# Supplementary Note: Substitutions in an Antibody Fv against a Bacterial RNA 2',3'-Cyclic Phosphodiesterase

The binder, an antibody Fv of paired VH and VL domains, covers a continuous surface of the bacterial enzyme RNA 2',3'-cyclic phosphodiesterase. This surface combines strands, a helix and a charged loop that runs between them. All structures, and all effects on binding, are computed in silico by predictive models; none is measured.

Target sequence: MNSQQNNPLTPGRYFFALSPDTSSRMQIQHIMKRLPDDSALKLQTTANLHQTLLFLGQLEQQQINALLKQTESIHFPAINMQFDHLSYWEEPKIFCLTSRDPDTELYNLVSQLEYIASEAGINVEVKPYRPHITLARKASVPLDVPIAPVCFKAEQLVLMKSVSTEHGAQYQPMMQWPVMAV

Starting binder, VH and VL: VH: QVQLQQSGPGLVKPSQTLSLTCGISGDSITRVLSSWNWLRQSPSRGLEWLGRTEYYGFWTNDYAVSMKSRITINPDTSRNQFSLQLNSVTPEDTAVYYCARNRYGFEGEERQFGPVWGRGTLVTVSS VL: QSVLTQPPSASGTPGQRVTISCSGSSSNLGSLVVNWYQQVPGKPPKLLIYYINNRPSGVSDRFSGSKSGTSASLAISGLQSEDEADYYCEAYDQALPETVFGGGTKLTVL

Structure prediction before any mutation:
Amino acid sequence: MNSQQNNPLTPGRYFFALSPDTSSRMQIQHIMKRLPDDSALKLQTTANLHQTLLFLGQLEQQQINALLKQTESIHFPAINMQFDHLSYWEEPKIFCLTSRDPDTELYNLVSQLEYIASEAGINVEVKPYRPHITLARKASVPLDVPIAPVCFKAEQLVLMKSVSTEHGAQYQPMMQWPVMAV
Amino acid sequence: QVQLQQSGPGLVKPSQTLSLTCGISGDSITRVLSSWNWLRQSPSRGLEWLGRTEYYGFWTNDYAVSMKSRITINPDTSRNQFSLQLNSVTPEDTAVYYCARNRYGFEGEERQFGPVWGRGTLVTVSS
Amino acid sequence: QSVLTQPPSASGTPGQRVTISCSGSSSNLGSLVVNWYQQVPGKPPKLLIYYINNRPSGVSDRFSGSKSGTSASLAISGLQSEDEADYYCEAYDQALPETVFGGGTKLTVL
Repeated sequence: MNSQQNNPLTPGRYFFALSPDTSSRMQIQHIMKRLPDDSALKLQTTANLHQTLLFLGQLEQQQINALLKQTESIHFPAINMQFDHLSYWEEPKIFCLTSRDPDTELYNLVSQLEYIASEAGINVEVKPYRPHITLARKASVPLDVPIAPVCFKAEQLVLMKSVSTEHGAQYQPMMQWPVMAV
Repeated sequence: QVQLQQSGPGLVKPSQTLSLTCGISGDSITRVLSSWNWLRQSPSRGLEWLGRTEYYGFWTNDYAVSMKSRITINPDTSRNQFSLQLNSVTPEDTAVYYCARNRYGFEGEERQFGPVWGRGTLVTVSS
Repeated sequence: QSVLTQPPSASGTPGQRVTISCSGSSSNLGSLVVNWYQQVPGKPPKLLIYYINNRPSGVSDRFSGSKSGTSASLAISGLQSEDEADYYCEAYDQALPETVFGGGTKLTVL
């Protein structure tokens, strides 16, 4: 009873993410003003700001149905952390926020989600989790600018559907879980 | 094609520091979504992961719990290589040491499976 | 002592099916996926199975994997002499936390 489903879940590309609270979004928006004024750069919208936890890839209806059953027992603790670095990732061509000292509960949540995906017959990459918040895509020039740390609070865990458009990826929140009290 | 060239002494005396180097060709040590790992293998312990270094605008290191007090892994950007130092070695540290590069996917696109391994370096710890 | 437990040896004759077990705990195989590596003597390990039951490109469909509870299994059907090697399971352990390997299983093809 601790989740909300916004729309019917249909085949597509899905991922789990943390949505920032209002204060976190405002801090991130302030940092985004420091990005280059480059017409090729594709800025993330405020509504699309998220911290990716686990990318699930292309899902078919059977996998989606199995995933929904496995997520009924998600335990999502409070996540608070600082994003203290503005980074350029050359291969994916993104500007993103990264964190030197993430919340240890974050790793437990990612591991829980990896297990849920595996039980639903979804193959996911298991790797050390490195938190990041994508700010912009199609970035072609490095940037090395110090930032004031973002005091990030996760508002919700979200199951996002990614839809490719001619203007880049569009993200639809399909299902949400609030922070669970201890 | 990415290749890893290991170097370092094959014999180390007890209580000294084991030092190995892994040179990288065909890739950059600062390539994001890559990890640069050291592992070892011995008849008594089998295959063990020792630690890794990764670059995401800053360097992040992770070490096996059993090794944390003795191990250091250092990237060297100017030489495009990374090193292993293992302090206070004993004969139980005798093993074949491997370096390995693993690559991570990004957002479900273009996944690489299976690490690229160095050829291995036998290090014997003996008087 | 390995975090993941494998039998030290296994054997079979050409054409037969052999399974190799890997036992873990709730902090690794109970909640996470397993990978399998094949190691021919004198060479580094090679990824054979990833994420329980998937094969990388170039790996024969004679190799398959499964997991139930805290236990995983590698199956090799139509056993061939080239399959004679050491086999390792690998998983992430959430409690350590770190990547852990099994002790290895030496497969002999008789």

Residues are numbered sequentially along each chain. In the starting model, VH lies over target strand residues such as His85, Ser87 and Trp89 and reaches the loop from Glu125 to Arg130. VH Phe106 packs against target Trp89, Pro92 and Ile94, while VH Glu54 and Asp62 form salt bridges with target Arg130. VL faces the target helix around Ser111 and Tyr115, and its Tyr51 sits against the loop at Asn123 to Val126.

## 1. VH Y56K and VH Y104M

Binding to the target under Y56K with Y104M is predicted to be severely impaired relative to the starting design, which remains the current lead. In that lead, CDR-H2 Tyr56 packs on target Trp89 and Arg130 and makes a backbone hydrogen bond to Ser87, while CDR-H3 Tyr104 packs on target Glu125, Lys127 and Pro128. The mutant adopts a different pose, in which Lys56 has only marginal contacts and Met104 packs on target Ile31 and Arg34. A lysine near Arg130 would place like charges together, which may disfavor the original pose. The separate effects of the two substitutions are unresolved.

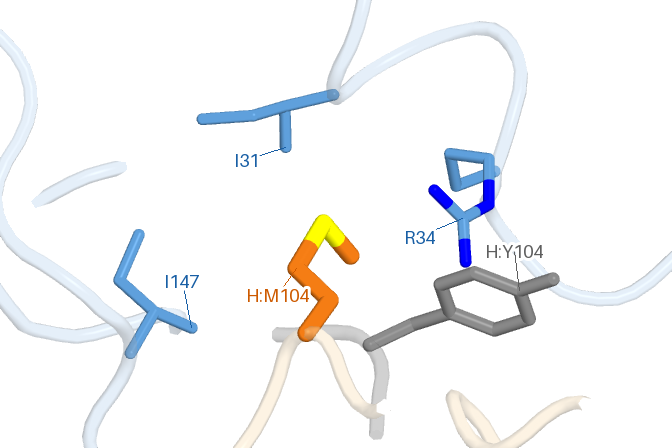
VH Y104M, with the old side chain in gray, the new one in orange and target residues Ile31, Arg34 and Ile147 in blue; the old binder is laid onto the new pose. Throughout, dashed lines are the polar contacts of just the one model drawn; the discussion ignores those that don't recur across predictions.

## 2. VH Y56I

The Y56I variant binds the target better, probably, and becomes the current lead. Ile56 still packs on target Trp89 and Arg130. Its backbone keeps the hydrogen bond to Ser87 and gains one to Trp89. Elsewhere, VL Tyr51 loses its packing on target Val124 and its side-chain hydrogen bonds to the backbone of Glu125 and Val126. The gain despite these losses suggests that a compact hydrophobic side chain suits the surface beside Trp89.

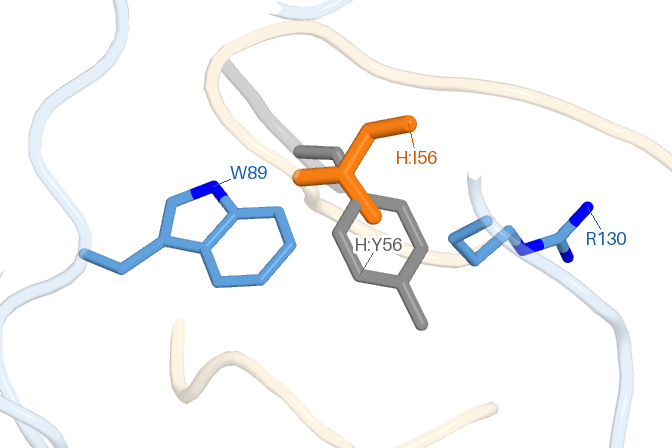
VH Y56I beside target residues Trp89 and Arg130.

## 3. VH R31L and VL A95P

Following R31L with A95P, the target is expected to be bound far better than by the current lead, and both substitutions are carried forward with Y56I. In CDR-H1, Arg31 gives up a salt bridge with target Glu91, and Leu31 only grazes that residue. In CDR-L3, Ala95 has no steady contact, whereas Pro95 packs on target Asn108 and Ser111. Nearby, VL Tyr92 gains packing on target Lys127 and Pro128, and VL Gln94 gains packing on Tyr107 but loses a hydrogen bond to the backbone of Ser111. The added nonpolar contact from proline may contribute, but the pair does not show which substitution matters more.

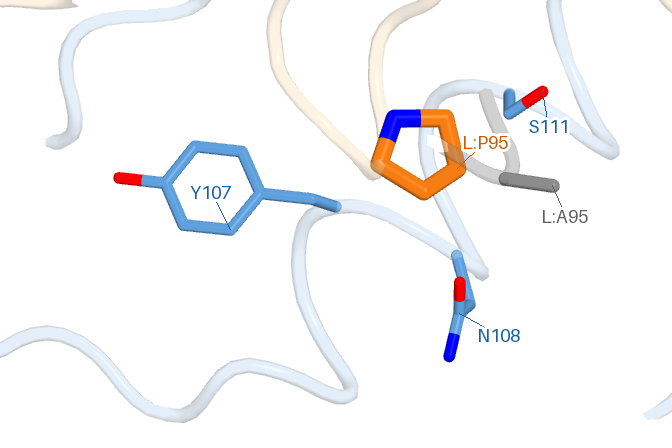
VL A95P near target residues Tyr107, Asn108 and Ser111, with the old binder laid onto the new pose.

## 4. VH F58Y and VL Q94K

F58Y with Q94K, within the binding region of the binder, strongly disfavors binding to the target, according to the prediction; the current lead stands. CDR-H2 Tyr58 keeps the packing of Phe58 on target His85, Thr98 and Arg100, and exchanges packing on Ser99 for a hydrogen bond to its backbone. In CDR-L3, Gln94 packs on target Tyr107, Val110, Ser111 and Tyr129, and hydrogen-bonds to Glu114 and to the backbone of Lys127 and Tyr129. Lys94 gains a salt bridge with Glu114 but loses the contacts with Tyr107, Ser111 and Tyr129. Its positive charge near Lys127 may also be unfavorable, though the pair leaves the cause open.

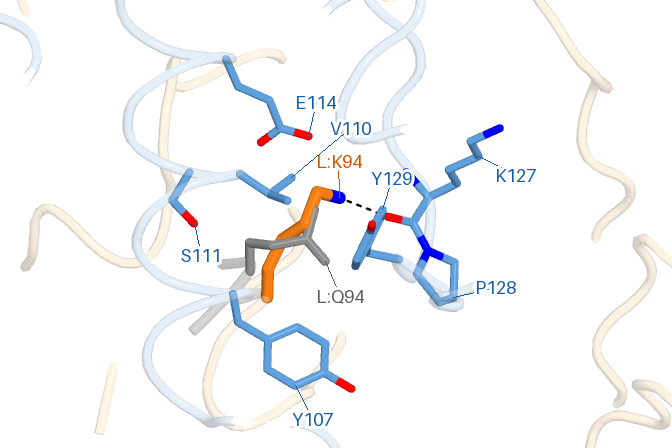
VL Q94K among target residues Tyr107, Val110, Ser111, Glu114, Lys127, Pro128 and Tyr129.

## 5. VH F58P and VL L32W

F58P with L32W has a clear predicted consequence for complex formation with the target: a large loss against the current lead, which is retained. Phe58 packs on target His85, Thr98, Ser99 and Arg100; Pro58 keeps only His85 and Arg100. In CDR-L1, Leu32 has no steady contact, while Trp32 packs on target Ser111, Glu114 and Val126. Around them, VH Ile56 loses packing on Trp89, and VL Gln94 loses packing on Tyr107 and Val110. Proline is smaller than phenylalanine and not aromatic, which may explain part of the loss, but the tryptophan cannot be excluded as a cause.

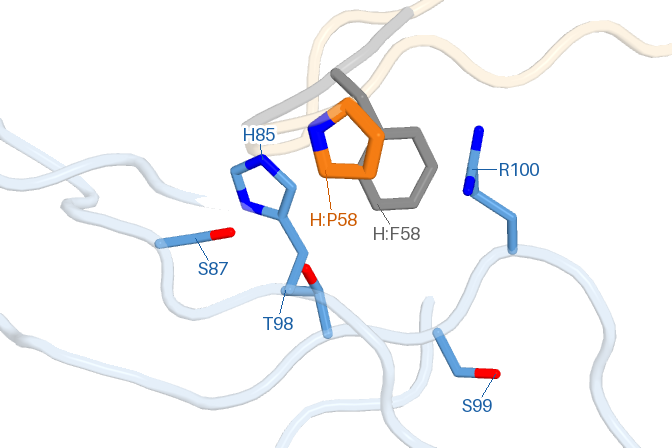
VH F58P near target residues His85, Ser87, Thr98, Ser99 and Arg100.

## 6. VL L32I

The target bound by the L32I variant is predicted to associate about as readily as with the current lead, which does not change. Leu32 has no steady contact in the lead, and Ile32 packs on target Glu114. The two side chains are similar in size and both hydrophobic, which plausibly accounts for the small effect.

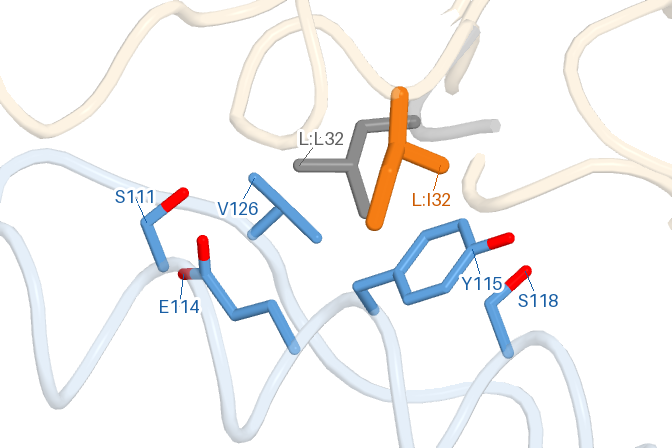
VL L32I near target residues Ser111, Glu114, Tyr115, Ser118 and Val126.

## 7. VL S27F

Binding to the target under S27F is predicted to be essentially preserved, and the current lead stays in place. In CDR-L1, Ser27 lies at the margin of target Tyr115, and Phe27 comes no closer. A new salt bridge joins VL Lys67 to target Glu119. The larger aromatic ring probably adds little because it finds no firm contact.

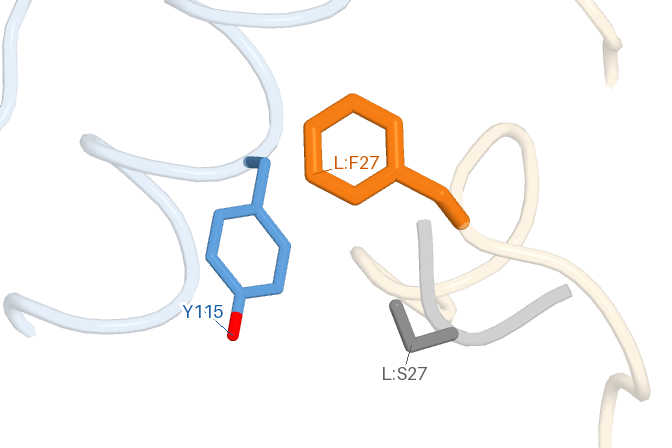
VL S27F beside target residue Tyr115.

## 8. VH G108W

The G108W variant binds the target about equally, probably, so the current lead is kept. CDR-H3 Gly108 only skirts target Arg13 and Phe55. Trp108 packs on both, and also on Tyr14, Phe15, Gly57 and Ser162, while VL Ser31 gains a hydrogen bond to Glu119. The contacts do not explain why so much added packing brings no predicted benefit.

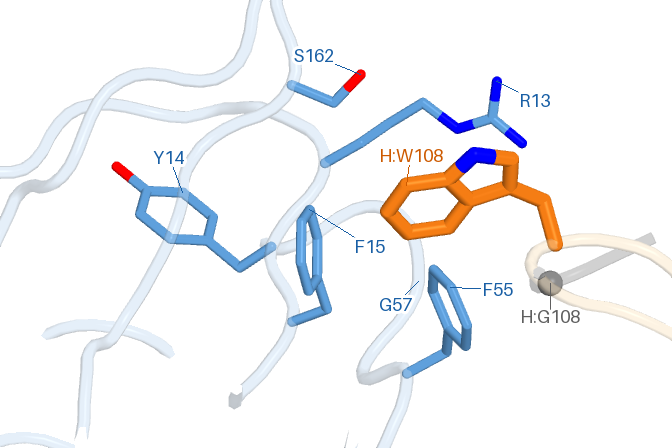
VH G108W among target residues Arg13, Tyr14, Phe15, Phe55, Gly57 and Ser162.

## 9. VL Q94G

Following Q94G, the target is expected to be bound worse than by the current lead, which is retained. Gln94 reaches target Tyr107, Val110, Ser111, Glu114, Lys127 and Tyr129 through packing and hydrogen bonds. Gly94 merely approaches Ser111. Glycine has no side chain to replace those contacts, a likely reason for the loss, and here the substitution stands alone.

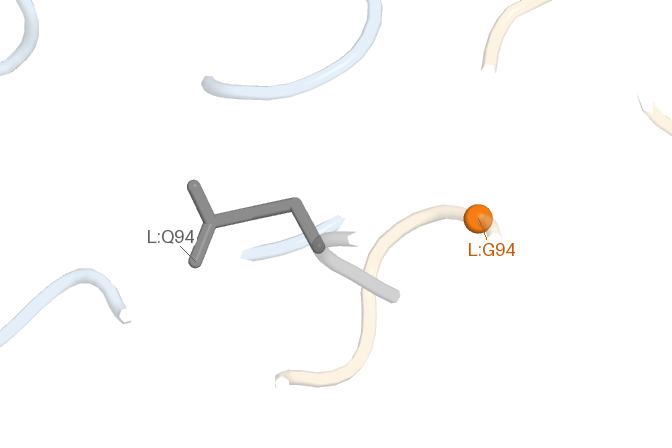
VL Q94G, with the old binder laid onto the new pose; no target residue is close enough to be drawn.

## 10. VL S27V and VL Y92L

S27V with Y92L, within the binding region of the binder, is predicted to have a near-neutral influence on binding to the target; the current lead remains. Val27 loses the marginal approach of Ser27 to target Tyr115. In CDR-L3, Leu92 packs on target Val126, Lys127 and Pro128, just as Tyr92 does. VH Thr60 gains packing on Arg130, and VL Gln94 gains packing on Glu114 but loses Tyr107. Hydrophobic contact at position 92 may therefore suffice without an aromatic ring, although opposing effects within the pair could cancel.

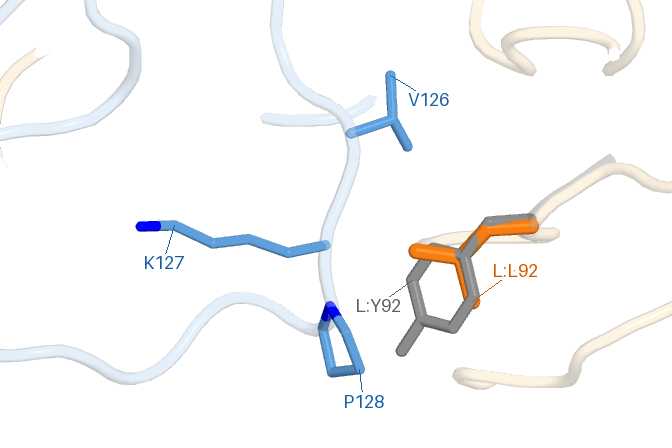
VL Y92L near target residues Val126, Lys127 and Pro128.

## 11. VH Y104L and VL P95I

Y104L with P95I has a marked predicted consequence for complex formation with the target: a large loss, leaving the current lead unchanged. Tyr104 packs on target Lys127 and Pro128, whereas Leu104 only brushes Glu125 and Lys127. Pro95 packs on target Asn108 and Ser111, and Ile95 holds no steady contact. VL Tyr92 also loses Lys127 and Pro128, and VH Glu54 loses its packing on Arg130, while VL Leu32 gains packing on Val126. The smaller, non-aromatic leucine may cover the loop less well, but the shares of the two substitutions are unknown.

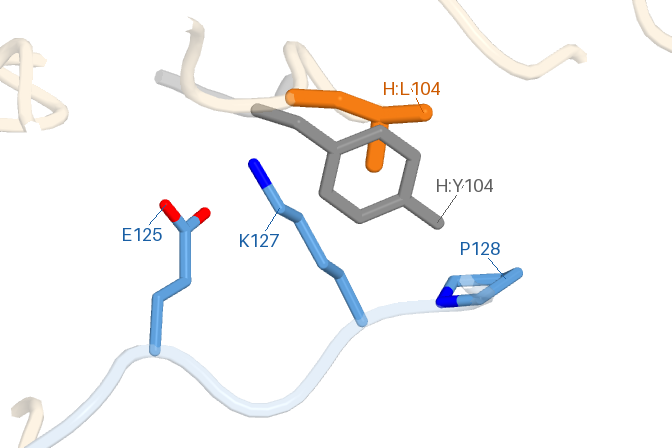
VH Y104L near target residues Glu125, Lys127 and Pro128.

## 12. VH G108S

The target bound by the G108S variant is modelled to associate about as readily as with the current lead, which is kept. Ser108, like Gly108, has only a slight approach to target Phe55. The neighboring VH Glu109 gains a salt bridge with Arg13, packing on Gly57 and a hydrogen bond to the backbone of Gln58. Why these gains leave the prediction level is not evident from the contacts.

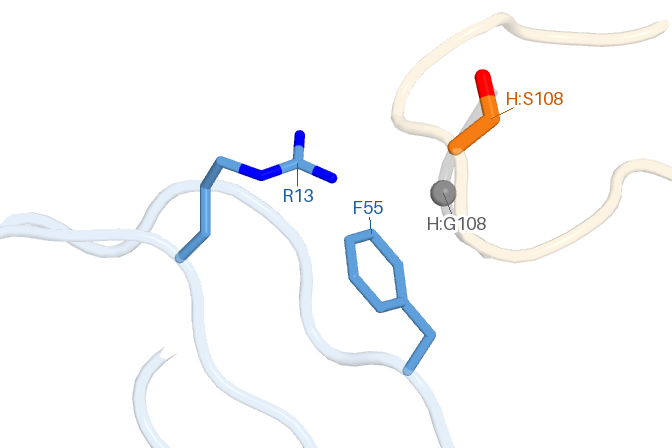
VH G108S beside target residues Arg13 and Phe55.

## 13. VH V32N

Binding to the target under V32N is predicted to be about preserved, and the current lead holds. In CDR-H1, Val32 packs on target Trp89. Asn32 does the same and adds a hydrogen bond to the backbone of Glu90, while VH Leu33 gains packing on Glu91. The new polar contact may be offset by the loss of a hydrophobic side chain beside tryptophan.

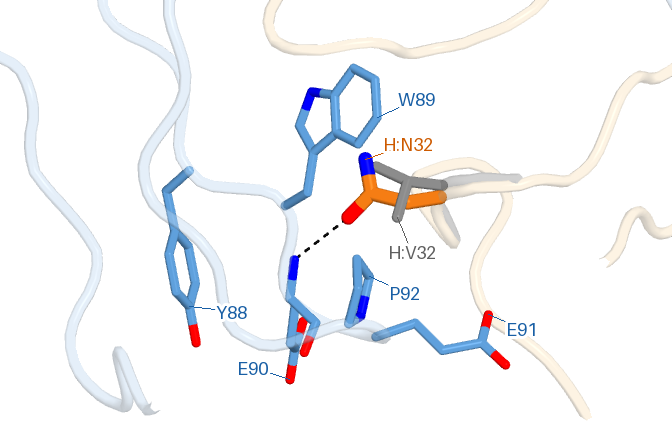
VH V32N near target residues Tyr88, Trp89, Glu90, Glu91 and Pro92.

## 14. VH I56N and VL P95A

The I56N with P95A variant binds the target far worse, probably, and the current lead is retained. Ile56 packs on target Trp89 and Arg130, with backbone hydrogen bonds to Ser87 and Trp89; Asn56 keeps only a backbone hydrogen bond, now to Thr98. Ala95 loses the packing of Pro95 on Asn108 and Ser111. VH Asp62 loses its salt bridge with Arg130, and VL Tyr92 loses Lys127 and Pro128, while VL Tyr51 gains Val124. Polar asparagine is a poorer match for Trp89 than isoleucine, a plausible but partial explanation, since both substitutions remove contacts.

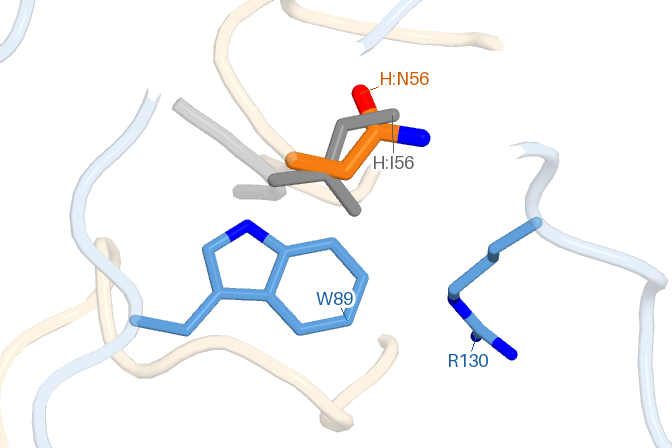
VH I56N beside target residues Trp89 and Arg130.

## The final design

The best design overall is the mutant reached with R31L and A95P on top of Y56I. It is predicted to bind far better than the starting design, and its modelled interface is confident.

Final binder, VH and VL: VH: QVQLQQSGPGLVKPSQTLSLTCGISGDSITLVLSSWNWLRQSPSRGLEWLGRTEYIGFWTNDYAVSMKSRITINPDTSRNQFSLQLNSVTPEDTAVYYCARNRYGFEGEERQFGPVWGRGTLVTVSS VL: QSVLTQPPSASGTPGQRVTISCSGSSSNLGSLVVNWYQQVPGKPPKLLIYYINNRPSGVSDRFSGSKSGTSASLAISGLQSEDEADYYCEAYDQPLPETVFGGGTKLTVL

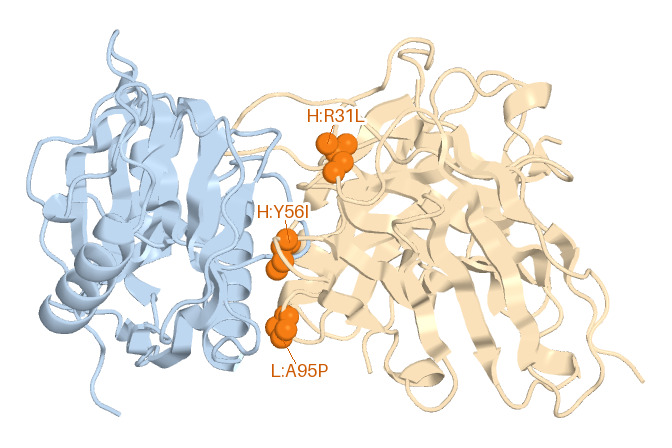
The whole final complex, with the target in pale blue, the binder in pale orange and the side chains that differ from the start, VH Leu31, VH Ile56 and VL Pro95, as orange spheres.

## What this target wants from a binder

The predictions favor a hydrophobic side chain at VH position 56, against target Trp89 and Arg130. Isoleucine alone improves on tyrosine there, while lysine and asparagine appear only in pairs that fare far worse. At VL position 94, they favor glutamine, which combines packing with hydrogen bonds: glycine alone is worse, and lysine belongs to a failing pair.

Other preferences are less certain because the substitutions come together. Proline at VL position 95 accompanies the largest gain, and the pairs that replace it with isoleucine or alanine lose its contacts with Asn108 and Ser111. Aromatic residues also look worth keeping at VH position 58, as phenylalanine, and at VH position 104, as tyrosine, since every pair that alters either one is far worse. Leucine at VH position 31 is compatible with the best design, but its own effect is unknown.

VH positions 32 and 108 and VL positions 27, 32 and 92 tolerate the changes predicted to be neutral, though tryptophan at VL position 32 occurs in a failing pair. The acidic VH residues Glu54 and Asp62 near target Arg130, and basic VH Arg103 near Glu91, have matching charges and are sensible to retain, although none is tested directly. The predictions advise against adding positive charge near Arg130 or Lys127, against removing the side chain at VL position 94, and against counting on new contacts alone to strengthen binding.